How does a protein grip a surface that is both greasy and acidic? This site on elongation factor P from Streptococcus agalactiae serotype Ia mixes tyrosines and methionines with aspartates and glutamates across its strands and loops. Covering the nonpolar groups pays, but a carboxylate that loses its water needs a new partner.

The target sequence is: MIEASKLKAGMTFETADGKLIRVLEASHHKPGKGNTIMRMKLRDVRTGSTFDTSYRPEEKFEQAIIETVPAQYLYKMDDTAYFMNNETYDQYEIPTVNIENELLYILENSEVKIQFYGTEVIGVQIPTTVELTVAETQPSIKGATVTGSGKPATMETGLVVNVPDFIEAGQKLVINTAEGTYVSRA

Our binder, a nanobody, starts as: QVQLQESGGGLVQPGGSLRLSCAASGFISSNATESWVRQAPGEGREWVSSIIVANGRTYYADSVKGRFTIARDNVKNTLYLLMDSLKSDDTAVYYCARFERGSRSASWGQGTQVTVSS

In silico complex, binder last:
Amino acid sequence: MIEASKLKAGMTFETADGKLIRVLEASHHKPGKGNTIMRMKLRDVRTGSTFDTSYRPEEKFEQAIIETVPAQYLYKMDDTAYFMNNETYDQYEIPTVNIENELLYILENSEVKIQFYGTEVIGVQIPTTVELTVAETQPSIKGATVTGSGKPATMETGLVVNVPDFIEAGQKLVINTAEGTYVSRA
Amino acid sequence: QVQLQESGGGLVQPGGSLRLSCAASGFISSNATESWVRQAPGEGREWVSSIIVANGRTYYADSVKGRFTIARDNVKNTLYLLMDSLKSDDTAVYYCARFERGSRSASWGQGTQVTVSS
């Protein structure tokens, strides 16, 4: 059990009604005449919904421990993505709506980590950088300089990334997955 | 308890073709996905292709699209992989696997060696 006053960004806890909640932000607030309260920005891990709420500092929760295992992305079919555990070769299914952003960065056989709460699969962690090939972008412009603001490029996964003017379709790029930004040519 | 047995591997020149088979025996339901997975020496296993038994839909890894065809004979409960335009990168042990819905454990065959060399 953990008190609300000890919750920090990045921690996960389970509510009494069984919801799995990730702390995005936590702060103390002292109203003029009132007792201190804990202001929280939270996310329901299973639904993706974000909300603000307050707790008394002494309110207790069950901290949830999230485990990861190495896996590879196999394919997606209908509204489900399929992954294989690299150690046991077990298969996991994750609804695509729960990982739409992550799917913009990975290809079949990409290495990922599957996230668990107990035996429940709750998500996927993707690498910090990935290599993706440009599917579409404007042709290079004669005389263009490095001082330009860049141009959009659509990657083979459908991800749109702002890239330097010299980038052409068919080139493989290194992409930062946390920011969704161009790093370099691969 | 499903038992899987691969066959059809061998040595072939680049540009050549092979057909792999995977015979399934035991209790066989349609509530499963059957797959080909390969492992090159010193590497982890790589998913190649899958078929959904109930509806026949097929899926391929990008590295084999246009060259490999997965098929299933539902009467004989036999899974096939037709491999065309083989490349040295296709050299691996090829396993068939059966992933039943609602089970975290898969059934695996023993594998068949495919070697593509000039």
């Amino acid at each position: 059990m953990i008190e609300a006053s000890k919750l920090k960004a990045g921690m996960t806890f389970e509510t009494a009604d069984g919801k799995l909640i990730r702390v995005l932000e936590a702060s103390h607030h002292k109203p003029g005449k009132g007792n201190t309260i804990m202001r929280m920005k939270l996310r329901d891990v299973r639904t993706g919904s974000t909300f603000d709420t307050s707790y008394r500092p002494e309110e207790k929760f069950e901290q949830a421990i999230i485990e990861t295992v190495p896996a590879q992305y196999l394919y997606k079919m209908d509204d489900t993505a399929y992954f294989m555990n690299n150690e046991t070769y077990d298969q996991y299914e994750i609804p695509t709506v729960n990982i739409e952003n992550e799917l913009l960065y990975i290809l079949e056989n990409s290495e990922v980590k599957i996230q668990f709460y107990g035996t429940e699969v709750i998500g996927v962690q993707i690498p910090t950088t990935v290599e993706l090939t440009v599917a579409e972008t404007q042709p290079s412009i004669k005389g263009a300089t490095v001082t330009g603001s860049g141009k959009p490029a659509t990657m083979e996964t459908g991800l749109v990334v702002n890239v330097p003017d010299f980038i052409e379709a068919g080139q493989k790029l290194v992409i930062n997955t946390a920011e969704g930004t161009y790093v370099s040519r691969a | 308890q499903v038992q899987l047995q691969e066959s059809g591997g061998g040595l072939v020149q680049p540009g050549g073709s092979l057909r792999l088979s995977c015979a399934a025996s035991g209790f066989i339901s349609s509530n499963a996905t059957e797959s080909w997975v390969r492992q090159a020496p010193g590497e982890g296993r790589e998913w190649v292709s899958s078929i959904i038994v109930a509806n026949g839909r097929t899926y391929y890894a990008d590295s084999v699209k246009g060259r490999f065809t997965i098929a299933r004979d539902n009467v004989k409960n036999t899974l096939y992989l037709l491999m065309d335009s083989l490349k040295s990168d296709d050299t691996a042990v090829y396993y068939c696997a059966r992933f039943e819905r609602g089970s975290r454990s898969a059934s695996w065959g023993q594998g068949t060696q495919v070697t593509v060399s000039s």

All structures here, and every rise or fall in binding, are computed predictions that no measurement has confirmed. Residues are numbered sequentially along each chain, not by an antibody scheme. Each trial makes substitutions in the working design, the best binder so far.

## Trial 1: R104Y

Would you expect R104Y, in CDR3, to loosen the binder's hold on the target?

Result: No, the predicted hold is about the same. An aromatic ring replaces a positive charge, but neither version settles into a reliable pose, so we have no contacts to compare. We keep the starting design.

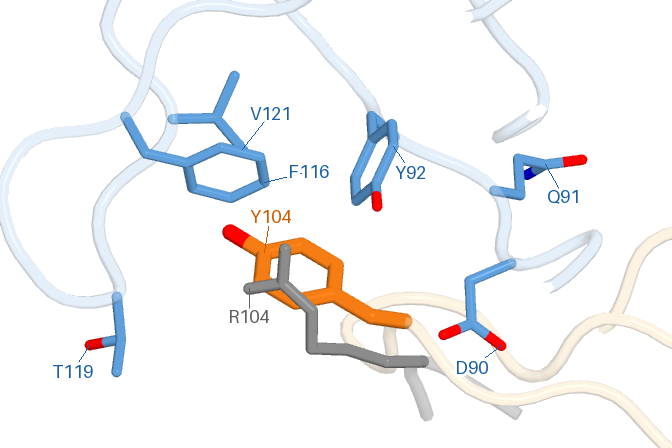
R104Y near target D90, Q91, Y92 and F116, with the old side chain gray, the new one orange and target residues blue. Each close-up shows one of several predicted models, with close polar atoms joined by dashes; the text counts only contacts that most of the models share.

## Trial 2: A106S

Rank A106S, also in CDR3, against the working design: which binds more strongly?

Result: Neither; they look equivalent in the prediction. Serine adds a hydroxyl capable of hydrogen bonding, yet the binder's placement remains uncertain. The substitution is set aside.

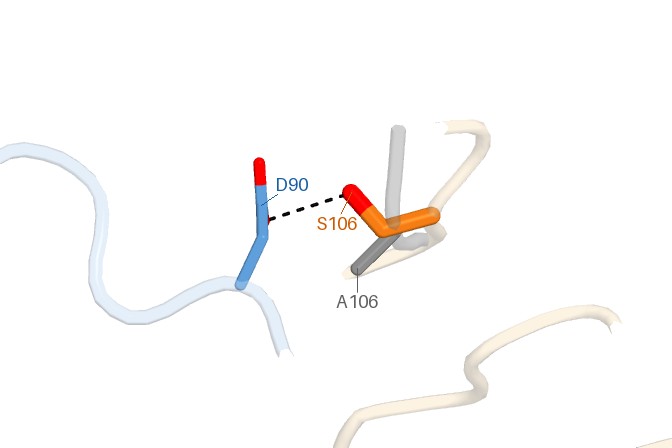
A106S beside target D90, with the old binder laid onto the new pose.

## Trial 3: F99T

Does F99T, in CDR3, make this a weaker binder?

Result: Yes, probably weaker, by prediction. A large aromatic ring gives way to a small, branched, polar side chain. With no dependable pose for either version, contacts cannot tell us why that might hurt. F99 stays.

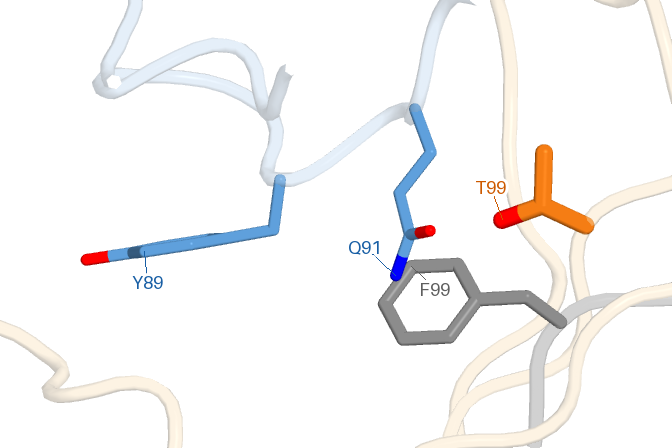
F99T with target Y89 and Q91.

## Trial 4: T33A, Y59K, F99L, R104I

If T33A in CDR1, Y59K in CDR2, and F99L and R104I in CDR3 were the only differences, would binding remain the same?

Result: No, predicted binding would probably decrease. The set removes two aromatic rings and a threonine hydroxyl, and relocates a positive charge. Neither version docks convincingly, and we cannot single out a cause. We continue from the starting design.

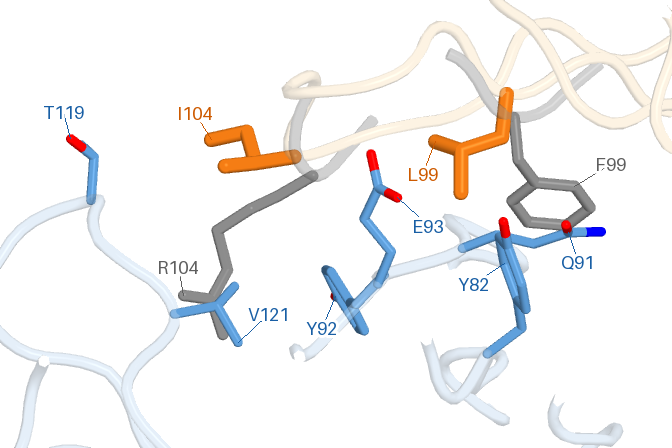
R104I and F99L near target Y82, Q91, Y92 and E93, with the old binder laid onto the new pose.

## Trial 5: S29F, I52R, S105T, A106S

Is the variant with S29F in CDR1, I52R in CDR2, and S105T and A106S in CDR3 worse at binding?

Result: No, it is predicted to be far better. For the first time we have a defined interface. Binder R52 forms a salt bridge with target E93 and a hydrogen bond to target Y82, neither possible for an isoleucine side chain. Binder S106 rests against target D90, bonds to it through its own backbone, and hydrogen bonds to the backbone of target Q91. Binder T105 only grazes target D90, and F29 finds no lasting partner.

R52 and S106 plausibly anchor two loops at once. A106S alone changed little, however, and the others are not isolated, so the credit belongs to the set. All four enter the working design.

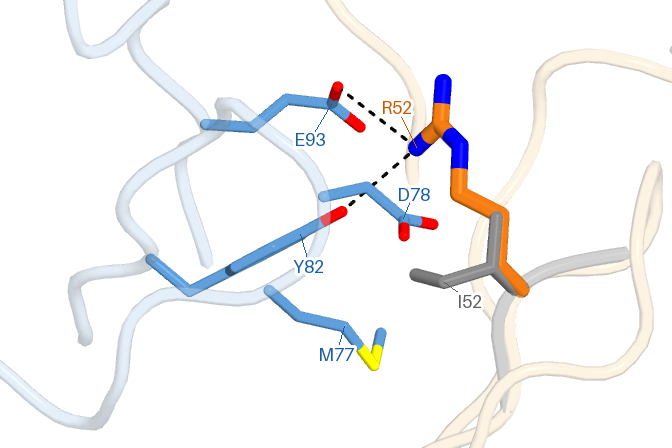
I52R among target M77, D78, Y82 and E93, with the old binder laid onto the new pose.

## Trial 6: F99H

Up, down or flat: where does binding go after F99H in CDR3?

Result: Flat, as predicted here. Phenylalanine lies against target Y82 and Q91. Histidine keeps both contacts and adds packing and a hydrogen bond with target E93. Elsewhere, binder T33 gains a bond to target Y82, and binder R52 reaches target D79 and T80. Perhaps these polar contacts only repay the cost of shedding water. We keep F99.

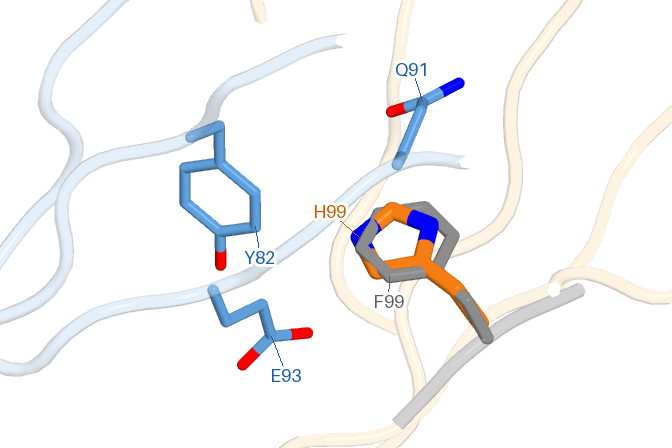
F99H with target Y82, Q91 and E93.

## Trial 7: N31A, T58W, F99S, T105E

Would you expect N31A in CDR1, T58W in CDR2, and F99S and T105E in CDR3 to loosen the hold?

Result: Yes, the modelled hold loosens. Binder S99 gives up the ring's packing against target Y82, still touches Q91 and hydrogen bonds to E93. Binder T33 gains a bond to target Y82, while target E93 loses its salt bridge with binder R101 and its faint contact with position 31.

Binder positions 58 and 105 still only brush target M77 and D90, respectively. A glutamate near that aspartate may be repelled, but four simultaneous changes leave the cause open. The set is dropped.

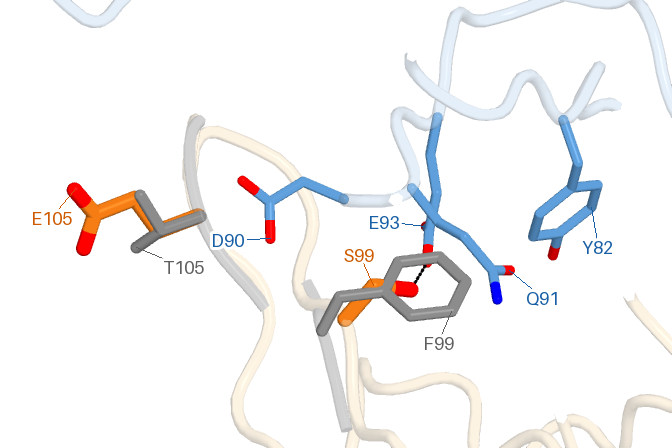
F99S and T105E with target Y82, D90, Q91 and E93.

## Trial 8: T33M

Rank T33M, in CDR1, against the working design: which binds more strongly?

Result: The working design, by a large predicted margin. Threonine sits against target Y82; with methionine, the binder has no reliable pose at all. A likely reading is that this spot suits a short side chain and lacks room for a long one. T33 stays.

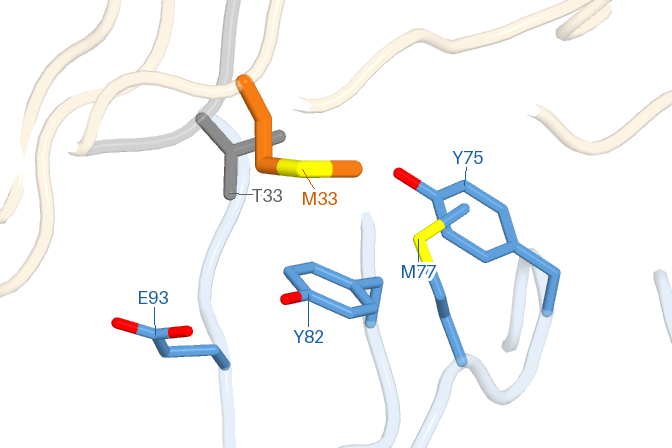
T33M near target Y75, M77, Y82 and E93.

## Trial 9: S106R

Does S106R, in CDR3, make this a weaker binder?

Result: Yes, far weaker in the prediction. Serine lies close along a target strand, bonding with D90 and the backbone of Q91. With arginine the defined pose disappears, possibly because its bulk prevents that close approach. A nearby acid does not guarantee a home for a positive charge. We keep S106.

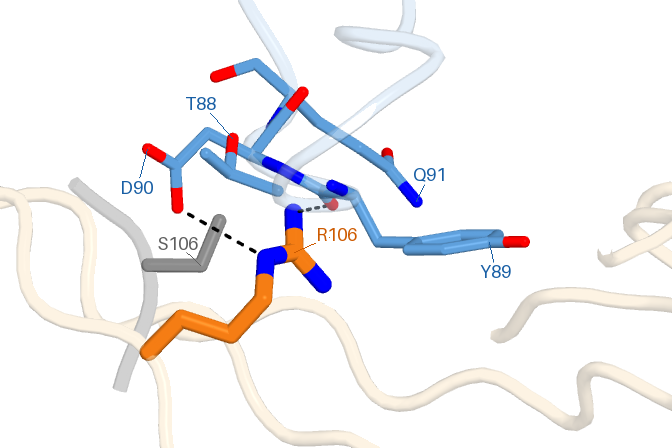
S106R beside target T88, Y89, D90 and Q91.

## Trial 10: S50L, R57L, T58I, Y59M

If S50L, R57L, T58I and Y59M, all in CDR2, were the only differences, would binding remain the same?

Result: No, it is predicted to fall sharply. In the working design, binder S50 and Y59 lie against target Y75 and hydrogen bond to target Y75 and E108, respectively. Binder R57 covers target M77 and pairs with D78, while binder T58 hardly participates. The replacements are all nonpolar, and no trustworthy pose remains, which suggests that grease cannot stand in for these polar bonds. None is kept.

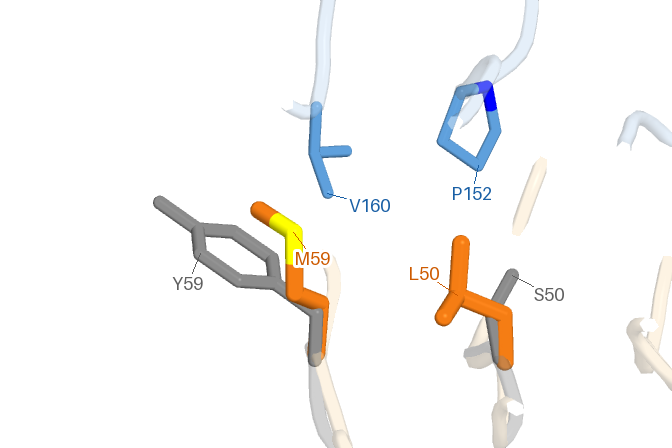
Y59M and S50L with target P152 and V160, the old binder laid onto the new pose.

## Trial 11: F99S

Is the variant with only F99S, in CDR3, worse at binding?

Result: No, it is predicted to be better. Serine trades the ring's packing against target Y82 and Q91 for a hydrogen bond to E93. Binder T33 gains a bond to target Y82, and binder R101 moves its salt bridge from target E93 to D79.

Histidine also reached target E93 without benefit, so serine's small size may matter, letting its neighbours resettle in this pose. Trial 7 contained the same substitution, and its companions there apparently masked the gain. S99 joins the working design.

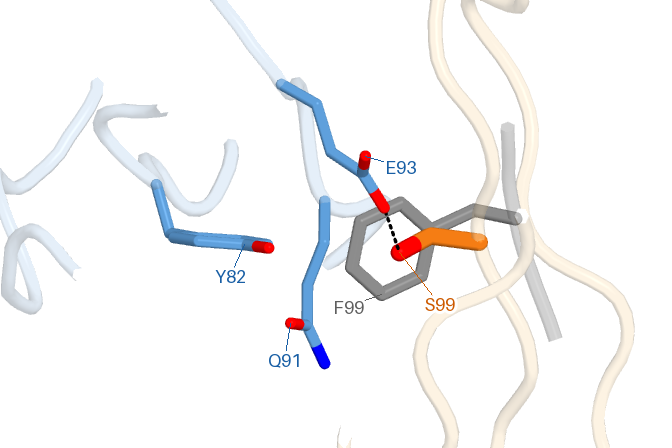
F99S with target Y82, Q91 and E93.

## Trial 12: T33W, S50Y, R101I, S106T

Up, down or flat after T33W in CDR1, S50Y in CDR2, and R101I and S106T in CDR3?

Result: Predicted binding goes far down. No dependable pose survives. Binder T33, S50 and S106 had hydrogen bonded around target Y82, Y75 and Q91, respectively, and each now grows larger. Isoleucine also cannot replace binder R101's salt bridge to target D79 or its bond to T80. Crowding and lost charge pairing are both plausible causes. The working design stands.

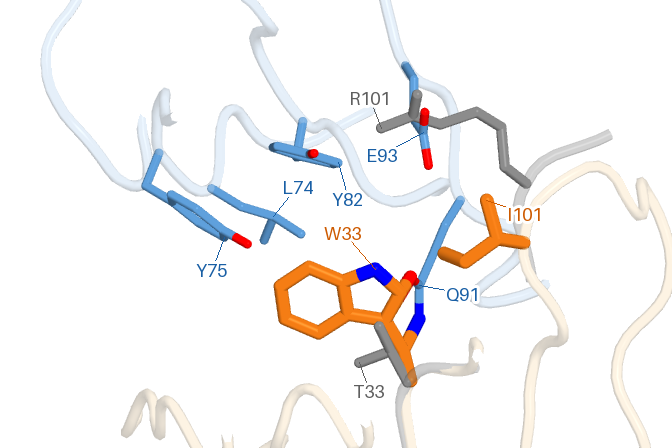
T33W and R101I near target Y75, Y82, Q91 and E93, with the old binder laid onto the new pose.

## Trial 13: S30N, R57N, S99F, T105G

Would you expect S30N in CDR1, R57N in CDR2, and S99F and T105G in CDR3 to loosen the hold?

Result: Yes, the computed hold loosens greatly. The pose shifts, bringing binder framework residues R45 and W47 into new contacts. Binder position 57 loses target M77 and D78, position 99 swaps its bond to target E93 for packing against Q91, and binder T33 parts from target Y82 and E93. Positions 30 and 105 make little or no contact either way. Undoing F99S probably contributes, though it may not explain the whole loss. We discard the set.

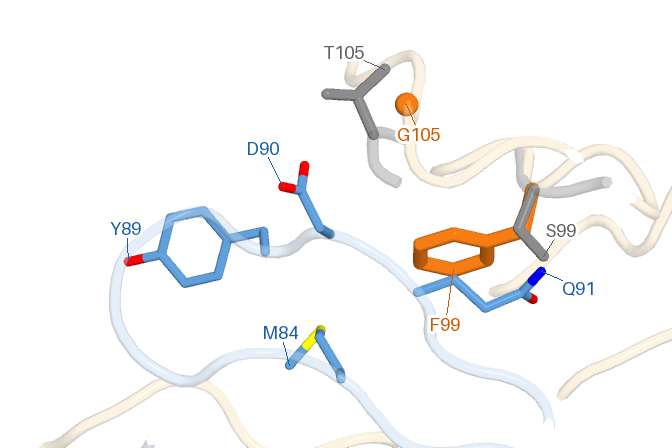
S99F and T105G near target M84, Y89, D90 and Q91, with the old binder laid onto the new pose.

## Trial 14: R57N

Rank R57N alone, in CDR2, against the working design: which binds more strongly?

Result: Neither; the predictions are about equal. Asparagine still lies against target M77 and replaces the salt bridge to D78 with a hydrogen bond. Binder R52 now pairs with that aspartate while losing its bond to target Y82, and the backbone of binder R101 reaches target E93. The charge at 57 seems dispensable, perhaps because R52 compensates. The working design is unchanged.

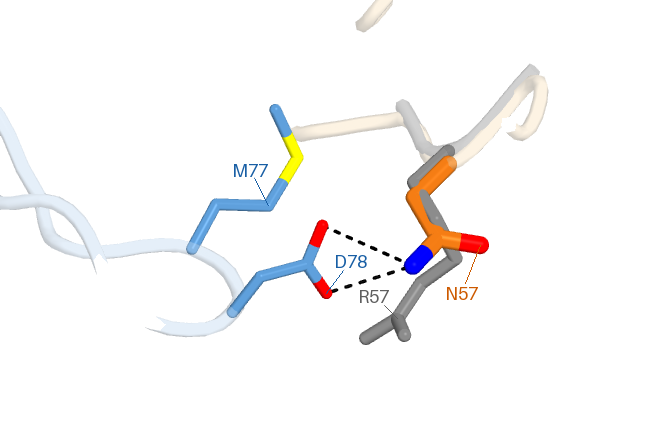
R57N with target M77 and D78.

## Trial 15: E34M, A54S, R57N, S103L

Do E34M in CDR1, A54S and R57N in CDR2, and S103L in CDR3 make this a weaker binder?

Result: No, a stronger one, by prediction. Binder N57 again touches target M77 and trades its salt bridge with D78 for a hydrogen bond. Positions 34 and 54 have no steady target contact before or after, and 103 still only skims target Q91 and Y92. Elsewhere, binder R52 pairs with target D78, and the backbones of binder E100 and R101 bond to target E93.

Much of this also happened with R57N alone, so the contacts do not fully explain the gain. Removing a negative charge or reshaping the loops may help. All four are carried forward.

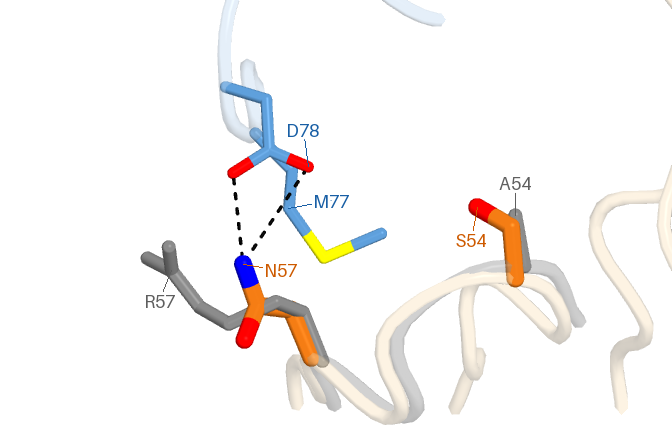
R57N and A54S with target M77 and D78.

## Trial 16: R52Y, N55W, R101K, S106A

If R52Y and N55W in CDR2, with R101K and S106A in CDR3, were the only differences, would binding remain the same?

Result: No, computed binding would drop steeply. The binder no longer docks reliably. Aromatic rings replace binder R52 and N55, both partners of target D78, and alanine lacks the hydroxyl for the backbone of target Q91. Lysine keeps the charge at 101, but may not span target D79 and T80 as arginine's broad, flat tip does. We cannot apportion the loss, and keep none of the four.

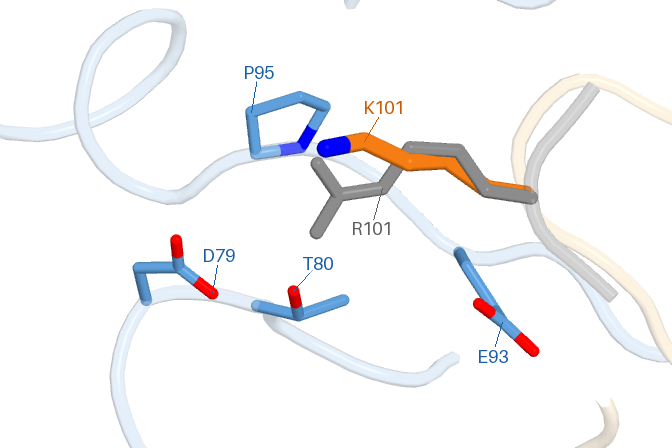
R101K with target D79, T80, E93 and P95.

## Trial 17: V53W, S99T, T105S, S106N

Is the variant with V53W in CDR2 and S99T, T105S and S106N in CDR3 worse at binding?

Result: No, it is predicted to be equivalent. Binder N106 preserves serine's bonds to target D90 and Q91 and adds packing. Binder T99 touches target Q91 and E93, moving its hydrogen bond from E93 to the Q91 backbone. Position 105 eases away from target D90, and 53 still has no steady contact. Elsewhere some bonds form and others break. Compact polar side chains appear tolerable at 99 and 106 in this combination, but the working design stays.

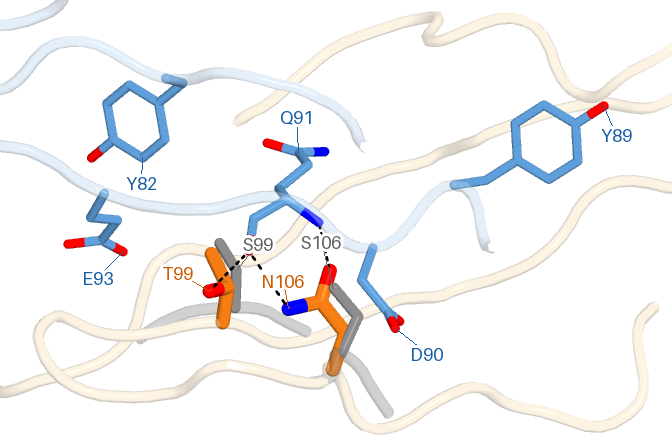
S106N and S99T with target Y82, Y89, D90, Q91 and E93.

## Trial 18: T33V, Y59H, R101V, S106E

Up, down or flat after T33V in CDR1, Y59H in CDR2, and R101V and S106E in CDR3?

Result: Far down, in the prediction. The pose becomes uncertain. Valine cannot supply binder T33's hydrogen bonds to target Y82 and E93, or binder R101's salt bridge to target D79. Histidine may fall short of target E108, which tyrosine reached, and glutamate at 106 would put an acid beside target D90. Any of these could contribute, and none is kept.

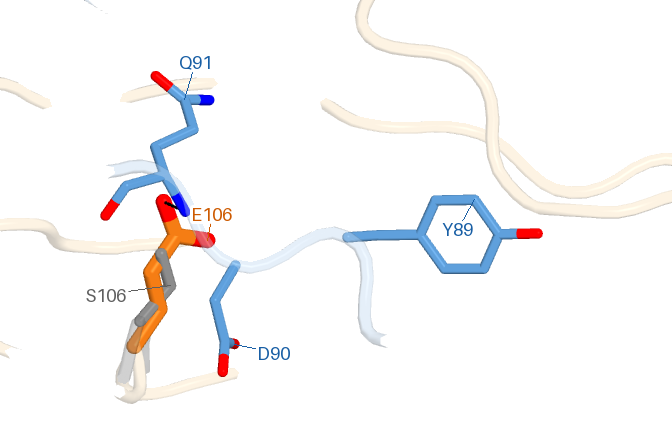
S106E beside target Y89, D90 and Q91.

## Trial 19: N57H, T58D, A97D, R101G

Would you expect N57H and T58D in CDR2, with A97D and R101G in CDR3, to loosen the hold?

Result: Yes, the predicted hold loosens. Histidine preserves the contacts with target M77 and D78, and the new aspartates, like their predecessors, scarcely meet the target. Binder G101 keeps the backbone bond to target E93 but loses arginine's contacts with D79, T80 and P95. Binder S99 and G102 gain contacts, while R45, E100 and R104 lose hydrogen bonds. The missing arginine is a reasonable suspect, as is added negative charge near an acidic surface. We keep the working design.

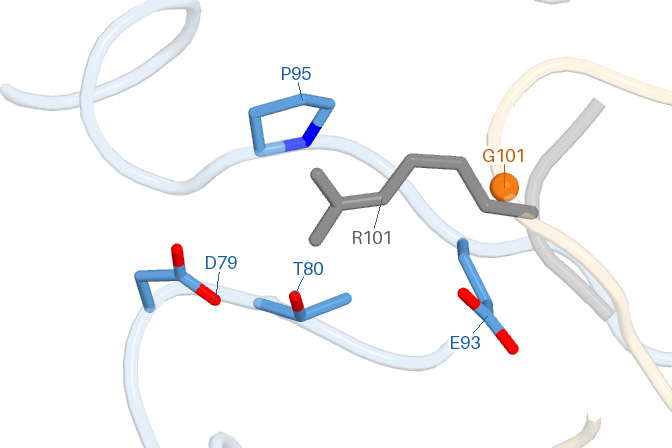
R101G with target D79, T80, E93 and P95.

## What does this target want?

The best design overall comes from trial 15 and is predicted to bind far better than the start. It carries S29F, E34M, I52R, A54S, R57N, F99S, S103L, S105T and A106S.

Its sequence is: QVQLQESGGGLVQPGGSLRLSCAASGFIFSNATMSWVRQAPGEGREWVSSIRVSNGNTYYADSVKGRFTIARDNVKNTLYLLMDSLKSDDTAVYYCARSERGLRTSSWGQGTQVTVSS

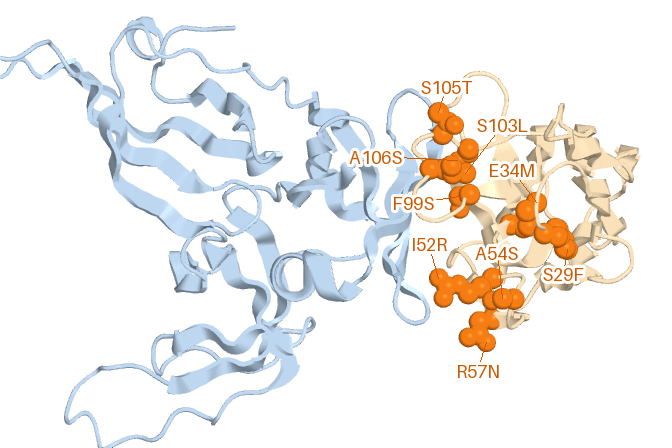
The whole final complex, with the target pale blue, the binder pale orange and side chains that differ from the start as orange spheres.

The predictions favor well-placed arginines facing the target's acids. Binder R52 pairs with target D78 and binder R101 with target D79, and both bond to target T80. Binder R104 pairs with target E67, though no trial tests it in this pose.

Where the chains come close, the predictions favor compact polar side chains: threonine at binder 33 against target Y82, serine at 50 against target Y75, serine at 99 beside target E93, and serine at 106 along target D90 and Q91. Threonine at 99 and asparagine at 106 are tolerated in one combination. Position 57 accepts arginine or asparagine, either of which covers target M77 while bonding to D78. Around these, binder W47 and Y59 lie against target Y75, and binder R45 and W108 against target Y89.

The clearest things to avoid are methionine at 33 and arginine at 106, each predicted to be very costly alone. With less certainty, because the substitutions came in groups, the predictions also disfavor stripping CDR2 of its polar groups, replacing R52 or R101, and adding acids near the target's own.